# Fitting an antibody to homologous-pairing protein 2 homolog

This site poses a mixed chemical problem: aromatic rings lie among charged side chains, amides and exposed backbone, so a binder must cover greasy patches while finding partners for the polar groups it buries. The target is homologous-pairing protein 2 homolog from Amniota, possibly a single domain of it, and the binder is an antibody Fv.

Target sequence: MSKGRAEAAAGAPGILLRYLQEQNRPYSAQDVFGNLQREHGLGKAAVVKALEQLAQQGKIKEKTYGKQKIYFADQRLWGRAG

Starting Fv: VH: QVQLQESGPGLVKPSETLSLTCTVSGFSVSDYDWHWVRQAPGKGLEWLGVIYPEGIVFYNTPFTSRLTISVDTSKNQFSLKLSSVTAADTAVYYCARAEGNIPDHWGQGTLVTVSS VL: EIVLTQSPDFQSVTPKEKVTITCRASQSVYRALHWYQQKPDQSPKLLIKHASTLESGIPSRFSGSGSGTDFTLTINSLEAEDAATYYCQQTSGRSDTFGQGTKLEIK

Folding the sequences together gives this model.
Amino acid sequence: MSKGRAEAAAGAPGILLRYLQEQNRPYSAQDVFGNLQREHGLGKAAVVKALEQLAQQGKIKEKTYGKQKIYFADQRLWGRAG
Amino acid sequence: QVQLQESGPGLVKPSETLSLTCTVSGFSVSDYDWHWVRQAPGKGLEWLGVIYPEGIVFYNTPFTSRLTISVDTSKNQFSLKLSSVTAADTAVYYCARAEGNIPDHWGQGTLVTVSS
Amino acid sequence: EIVLTQSPDFQSVTPKEKVTITCRASQSVYRALHWYQQKPDQSPKLLIKHASTLESGIPSRFSGSGSGTDFTLTINSLEAEDAATYYCQQTSGRSDTFGQGTKLEIK
């Protein structure tokens, strides 16, 4: 296993937090994985783990919709209805 | 088996508010994100905005001052209001269901004409 | 705003031929690029999500590729029912945007 892949996985929370803050929009783990798959070398398991870690730390919000969860950076980014 | 049906007036006067409702059957509005997309006659698709089950909304930038999207869980419906309309708002309006931001089920669309 | 520019705007094509449609984004959309088909007087139909993932029920002659700013929809061995307008859509940014559309007609 190359050091580049291991280092990318270790940096996943920072990458995902910046992405969510920059896009200012809710995403599922599958969307984040699909959107970033080729850019940072992150596997889906690493994405799920990092999102859960960020949510547990209170750095992002997590909500359940249907069979999936969505993640977003900050409640102050909500529109007029929310 | 998901069915989405747009309803509302087909004719709206300039400066008034365009109001549409999407009635959803086969799924609960509380379980998905719901989008409005429009298409002016002979033109391409234009995304208007999305509402998530908790009432969280995101609007396309040009519409942030005029657009309101809301949900009524008791009727299993979501709605669009677009204020201060002009002829440029004449379009077929589609409601759509998405699971994770990508619309995968669409209503038939309803034409709304803005005319004096 | 992320602008999506499709090429070509219009193409007249022969059945059985390979057709390629491109979509270029004004900034990286990563792989958050999706393709729709819209036939006259019908609602759009999702074909491909996340650049290359074929939606359930879509014929395998459709495929997608690309990431970042340059994306391609390919129809291998075109069929008559594929006459339609095709749109790319990005969901990476705060607001979704669609390309202007590519209309395919059958010769």
């Amino acid at each position: 296993m190359s050091k580049g892949r291991a280092e990318a996985a270790a940096g996943a929370p920072g990458i995902l937090l910046r992405y969510l803050q920059e896009q200012n929009r809710p995403y599922s783990a599958q969307d984040v994985f699909g959107n970033l798959q080729r850019e940072h070398g992150l596997g889906k398991a690493a994405v799920v783990k990092a999102l859960e870690q960020l949510a547990q730390q209170g750095k992002i919000k997590e909500k359940t919709y249907g069979k999936q969860k969505i993640y977003f950076a900050d409640q102050r980014l909500w529109g007029r209805a929310g | 088996q998901v069915q989405l049906q747009e309803s509302g007036p087909g004719l709206v006067k300039p400066s008034e508010t365009l109001s549409l409702t999407c009635t959803v059957s086969g799924f609960s509005v509380s379980d998905y994100d719901w989008h409005w997309v429009r298409q002016a006659p002979g033109k391409g698709l234009e995304w208007l905005g999305v509402i998530y089950p908790e009432g969280i909304v995101f609007y396309n930038t040009p519409f942030t001052s005029r657009l309101t999207i809301s949900v009524d869980t008791s009727k299993n419906q979501f709605s669009l209001k677009l204020s201060s309309v002009t002829a440029a708002d004449t379009a077929v309006y589609y409601c759509a269901r998405a699971e994770g931001n990508i619309p995968d089920h669409w209503g038939q669309g309803t034409l709304v004409t803005v005319s004096s | 705003e992320i602008v999506l520019t499709q090429s070509p705007d219009f193409q007249s094509v022969t059945p059985k031929e390979k057709v390629t449609i491109t979509c270029r984004a004004s900034q990286s959309v990563y792989r958050a690029l999706h393709w729709y088909q819209q036939k006259p007087d019908q609602s759009p139909k999702l074909l491909i999500k996340h650049a290359s993932t074929l939606e359930s029920g879509i014929p395998s002659r459709f495929s997608g590729s690309g990431s970042g700013t340059d994306f391609t929809l390919t129809i291998n061995s075109l069929e008559a029912e594929d006459a339609a307008t095709y749109y790319c859509q990005q969901t990476s940014g705060r607001s979704d945007t669609f390309g202007q559309g590519t209309k395919l007609e059958i010769k």

Numbering is sequential along each chain. At the start, the second heavy-chain loop lies against target P26, Y65, F72 and W78, and the first light-chain loop meets the helix bearing target N35. Heavy-chain N101 and light-chain D96 both engage target R25. All structures and outcomes here are computed, and experiments might tell a different story.

## Round 1: heavy-chain G100->M

Heavy-chain G100->M is predicted to weaken binding. The glycine only grazes target D31 and Q68, and with methionine the complex cannot be placed reliably. The loop may need glycine's small size or backbone freedom. The starting design remains the incumbent.

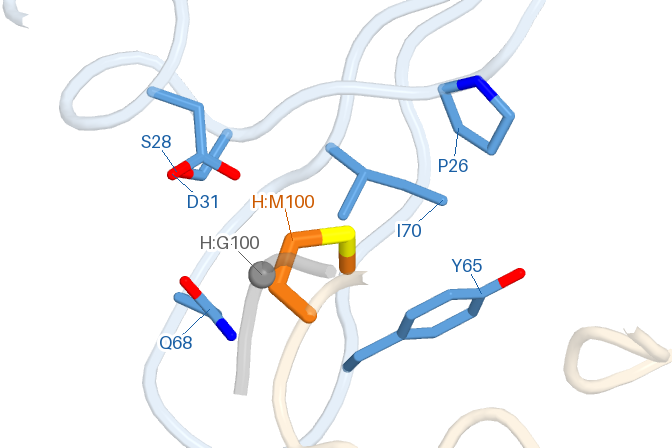
Heavy-chain G100->M, old residue in gray and new in orange, with target P26, S28, D31, Y65, Q68 and I70 in blue. Dashes in these pictures mark polar contacts in a single prediction; the text follows the consensus of the predictions, so the two can differ.

## Round 2: light-chain Y30->S

Light-chain Y30->S comes out behind in the prediction. The tyrosine rests against target Y19, N35, L36 and E39, a surface that serine is probably too short to cover. The variant has no trustworthy pose in which to check this.

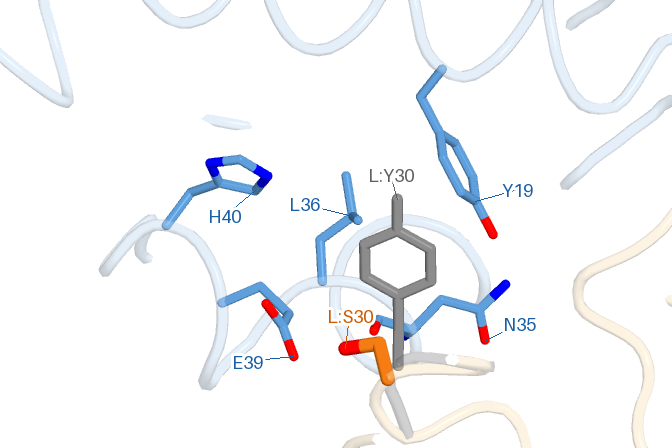
Light-chain Y30->S, overlaid on the earlier pose, with target Y19, N35, L36 and E39.

## Round 3: heavy-chain P53->F/Y59->W, light-chain D96->E

Heavy-chain P53->F/Y59->W with light-chain D96->E is predicted to stabilize the complex greatly. Where proline meets only target Y65, phenylalanine also reaches K63 and I70, plausibly burying more hydrocarbon. The tryptophan merely brushes target R80, against which the tyrosine packs, and glutamate keeps the salt bridge to target R25. This round cannot apportion the credit, and all three replacements enter the new incumbent.

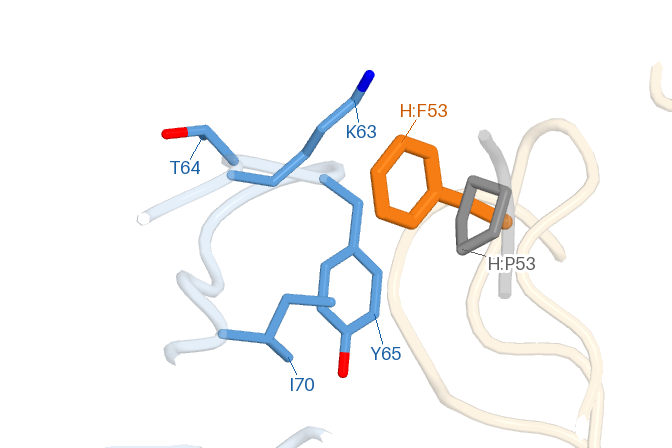
Heavy-chain P53->F with target K63, T64, Y65 and I70.

## Round 4: heavy-chain G100->Q

Heavy-chain G100->Q is inferior by the score. Glycine's faint contacts with target S28 and D31 give way to packing against target Q30, and the backbone of heavy-chain D31 gains a hydrogen bond to target Q68. These gains do not explain the setback, which may arise within the loop itself.

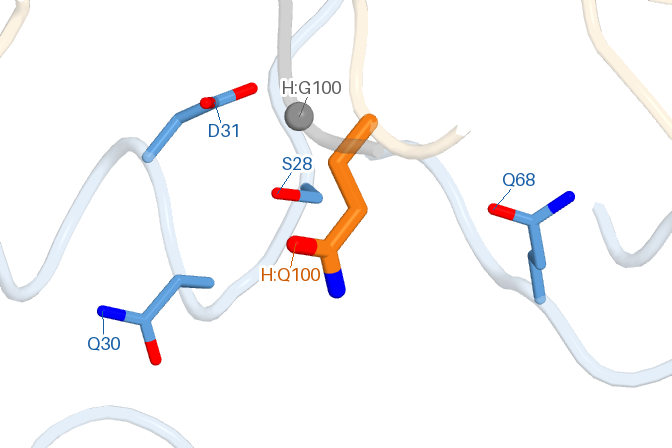
Heavy-chain G100->Q with target S28, Q30, D31 and Q68.

## Round 5: heavy-chain S30->F, light-chain H50->T/R94->D

Combining heavy-chain S30->F with light-chain H50->T/R94->D is predicted to be very harmful. In the incumbent, the serine shares a backbone hydrogen bond with target G66, the histidine touches target G34 and bonds to N35, and the arginine bonds to the backbone of target N24. Aspartate cannot stand in for arginine as a donor, but the variant's pose is too uncertain to single out a cause.

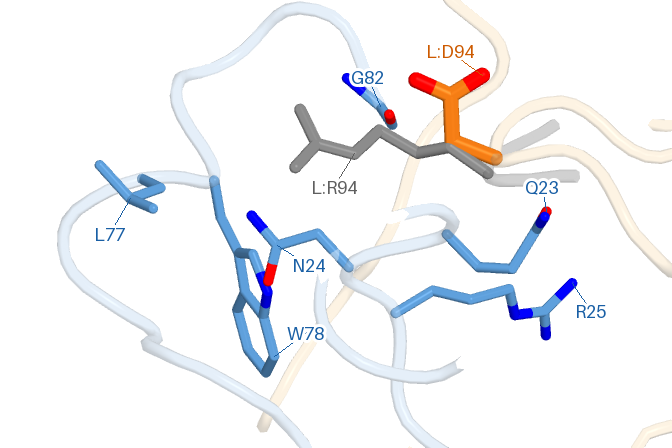
Light-chain R94->D, overlaid on the earlier pose, with target N24, R25, L77 and W78.

## Round 6: light-chain G93->Y

Light-chain G93->Y is predicted to destabilize the complex severely. The backbone hydrogen bond to target R25 survives, the ring meets target Q23, and the light-chain T91 backbone gains a bond to target Y27. Nothing there accounts for the loss; perhaps this turn prefers a conformation that comes easily only to glycine.

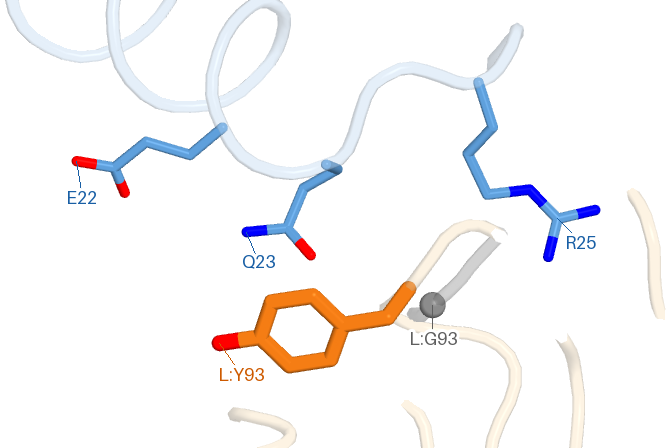
Light-chain G93->Y with target E22, Q23 and R25.

## Round 7: light-chain S95->W

Light-chain S95->W is predicted to strengthen binding and joins the incumbent. Serine makes no lasting contact, whereas the indole lies against target R25 and P26. A broad aromatic face suits both arginine and proline, which probably explains the gain.

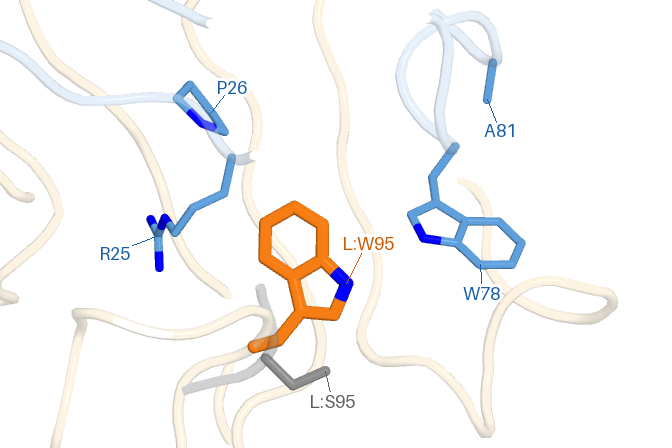
Light-chain S95->W with target R25, P26, W78 and A81.

## Round 8: heavy-chain V57->Q/G100->T, light-chain A32->S

Heavy-chain V57->Q/G100->T with light-chain A32->S comes out far behind in the prediction. Glutamine gives up valine's glancing contacts around target W78. Threonine meets target S28 and I70 and hydrogen-bonds to Q68, while serine turns alanine's packing against target N35 into a hydrogen bond. However, heavy-chain N101 loses its bond to target D31, and heavy-chain Y52 leaves target I70. The new contacts may come at the expense of better ones.

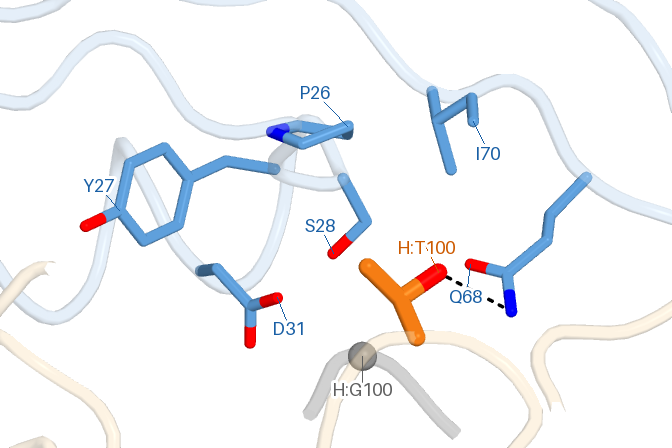
Heavy-chain G100->T with target P26, Y27, S28, D31, Q68 and I70.

## Round 9: heavy-chain S30->D/W59->Y, light-chain E96->D

Heavy-chain S30->D/W59->Y with light-chain E96->D is far inferior by the score. Both heavy-chain positions stay at the fringe of the interface, and aspartate still pairs with target R25. Elsewhere, heavy-chain I56 and N101 lose packing against target K63 and D31 respectively, and light-chain T91 loses its backbone bond to target R25. The fit seems to shift, though this round cannot say which replacement is responsible.

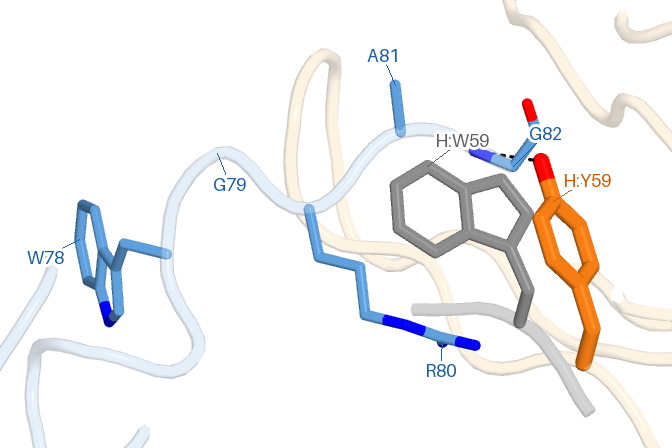
Heavy-chain W59->Y with target W78, G79, R80, A81 and G82.

## Round 10: heavy-chain G100->T

On its own, heavy-chain G100->T is predicted to weaken binding sharply. Threonine replaces glycine's faint contacts with packing against target S28 and I70 and a hydrogen bond to target D31. Meanwhile heavy-chain Y52, I56 and F58 lose their packing against target I70, K63 and P26 respectively. Methionine, glutamine and threonine all trail glycine, suggesting that a side chain here disturbs the wider fit.

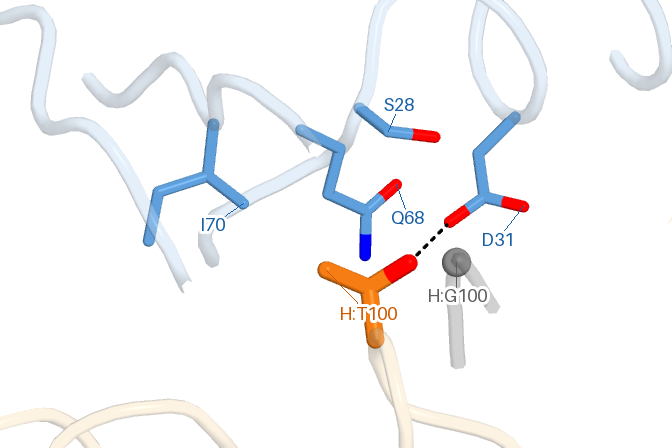
Heavy-chain G100->T with target S28, D31, Q68 and I70.

## Round 11: heavy-chain F53->P/V57->N, light-chain Y30->G

Heavy-chain F53->P/V57->N with light-chain Y30->G is predicted to destabilize the complex greatly. Proline keeps the contact with target Y65, and asparagine, like valine, stays peripheral. Glycine gives up the tyrosine's hold on target Y19, L36 and E39, and neighbouring light-chain R31 loses its backbone bond to target N35. Given round 2, the missing tyrosine probably contributes.

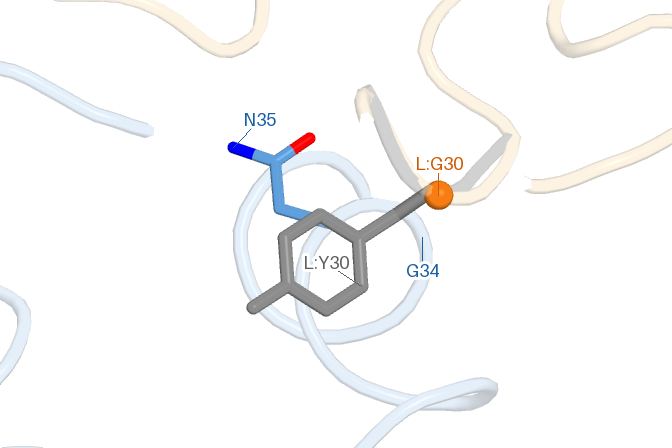
Light-chain Y30->G, with the old binder overlaid on the new pose, beside target G34 and N35.

## Round 12: light-chain E96->D

Light-chain E96->D alone is predicted to be very harmful. Either acid forms the salt bridge to target R25, but with aspartate, heavy-chain I56 loses packing against target K63 and light-chain H50 against target N35. Glutamate's extra methylene may let the charges pair while the other loops stay seated. This supports a role for the glutamate in rounds 3 and 9.

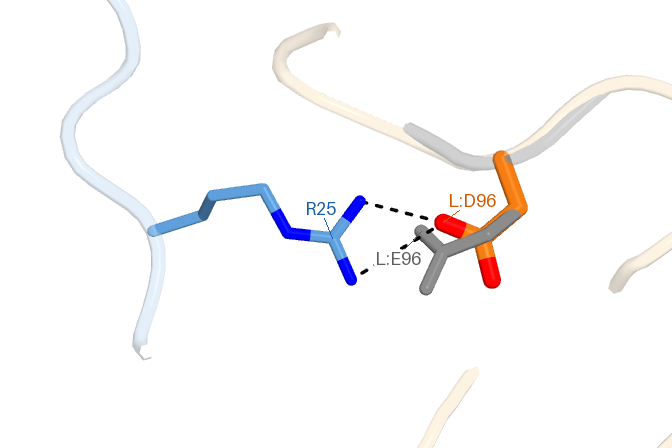
Light-chain E96->D with target R25.

## Round 13: light-chain T91->S

With light-chain T91->S, the design comes out behind in the prediction. The backbone hydrogen bond to target R25 fades to a light touch, and light-chain R31 and H50 stop packing against target N35. Serine has the same backbone groups, so threonine's methyl presumably acts indirectly, by shaping the loop.

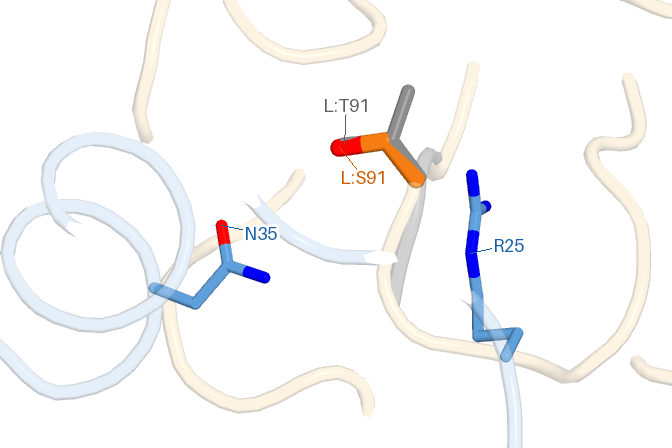
Light-chain T91->S with target R25 and N35.

## Round 14: heavy-chain E54->G

Heavy-chain E54->G is predicted to be helpful and is carried forward. The glutamate has no consistent partner in the incumbent, and glycine just skims target Y65. Heavy-chain N101 gains a backbone bond to target D31, although light-chain T91 loses its bond to target R25 and light-chain R31 its packing against target N35. Shedding an idle charge or relaxing the turn could explain the improvement.

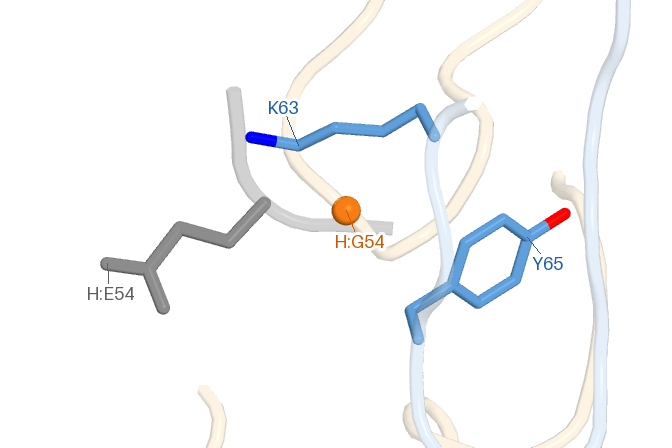
Heavy-chain E54->G, with the old binder overlaid on the new pose, beside target K63 and Y65.

## Round 15: heavy-chain I56->M, light-chain T91->R/R94->N

Heavy-chain I56->M with light-chain T91->R/R94->N is much inferior by the score. In the incumbent, the isoleucine nestles against target K63, F72 and W78, the threonine lies near target R25, and the arginine bonds to the backbone of target L77. A bulky cation beside target R25 could be costly, but with three replacements and no dependable pose, that is conjecture.

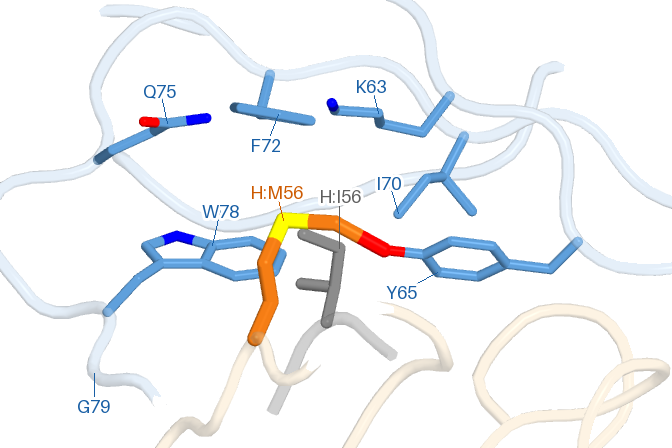
Heavy-chain I56->M with target K63, Y65, I70, F72 and W78.

## Round 16: heavy-chain Y32->F, light-chain Y30->L/R31->H

Heavy-chain Y32->F with light-chain Y30->L/R31->H is predicted to weaken binding. Phenylalanine grazes target Q68 from a previously unengaged position, and leucine covers much the same patch as the light-chain tyrosine. Histidine removes arginine's like-charge approach to target R38 and bonds to target E39, but the backbone bond to target N35 disappears. The trade looks reasonable, and the contacts do not clearly explain the result.

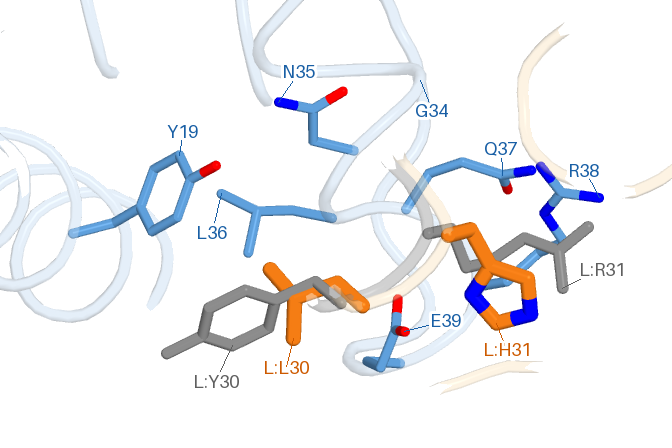
Light-chain Y30->L/R31->H with target Y19, N35, L36, R38 and E39.

## The final design and what the target favors

The best design is the incumbent from round 14, which comes out far ahead of the start in the prediction and has a confidently modelled interface. It carries heavy-chain P53->F/E54->G/Y59->W and light-chain S95->W/D96->E.

Final Fv: VH: QVQLQESGPGLVKPSETLSLTCTVSGFSVSDYDWHWVRQAPGKGLEWLGVIYFGGIVFWNTPFTSRLTISVDTSKNQFSLKLSSVTAADTAVYYCARAEGNIPDHWGQGTLVTVSS VL: EIVLTQSPDFQSVTPKEKVTITCRASQSVYRALHWYQQKPDQSPKLLIKHASTLESGIPSRFSGSGSGTDFTLTINSLEAEDAATYYCQQTSGRWETFGQGTKLEIK

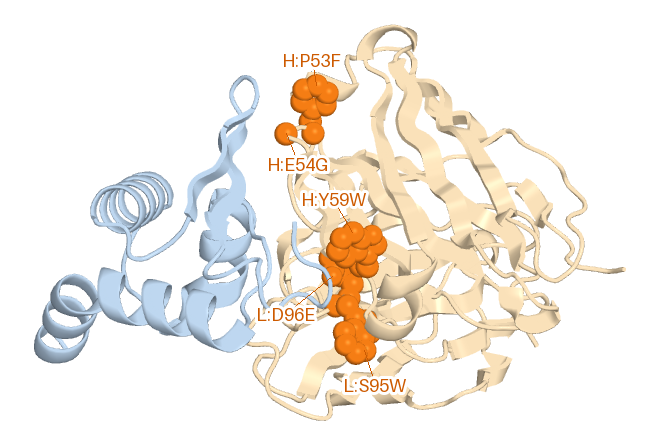
The whole final complex, target in pale blue and binder in pale orange, with side chains that differ from the start as orange spheres.

The predictions favor a polar centre built around target R25, with a salt bridge from light-chain E96, where glutamate is much preferred to aspartate, and hydrogen bonds from heavy-chain Y52 and N101 and the light-chain G93 backbone. Heavy-chain N101 also ties in target D31.

Around that centre, they favor aromatic and aliphatic cover: light-chain Y30 against target Y19, L36 and E39, and heavy-chain F53, I56 and F58 across target Y65, F72, W78 and P26, though these heavy-chain positions are never tested singly. Tryptophan is preferred to serine at light-chain 95, even if its packing is not among the final model's steady contacts.

Glycine is favored at heavy-chain 54 and 100 and at light-chain 93. The changes to avoid are shrinking light-chain Y30, T91 or E96 and adding side chains at those glycines, where even new contacts can accompany weaker predicted binding.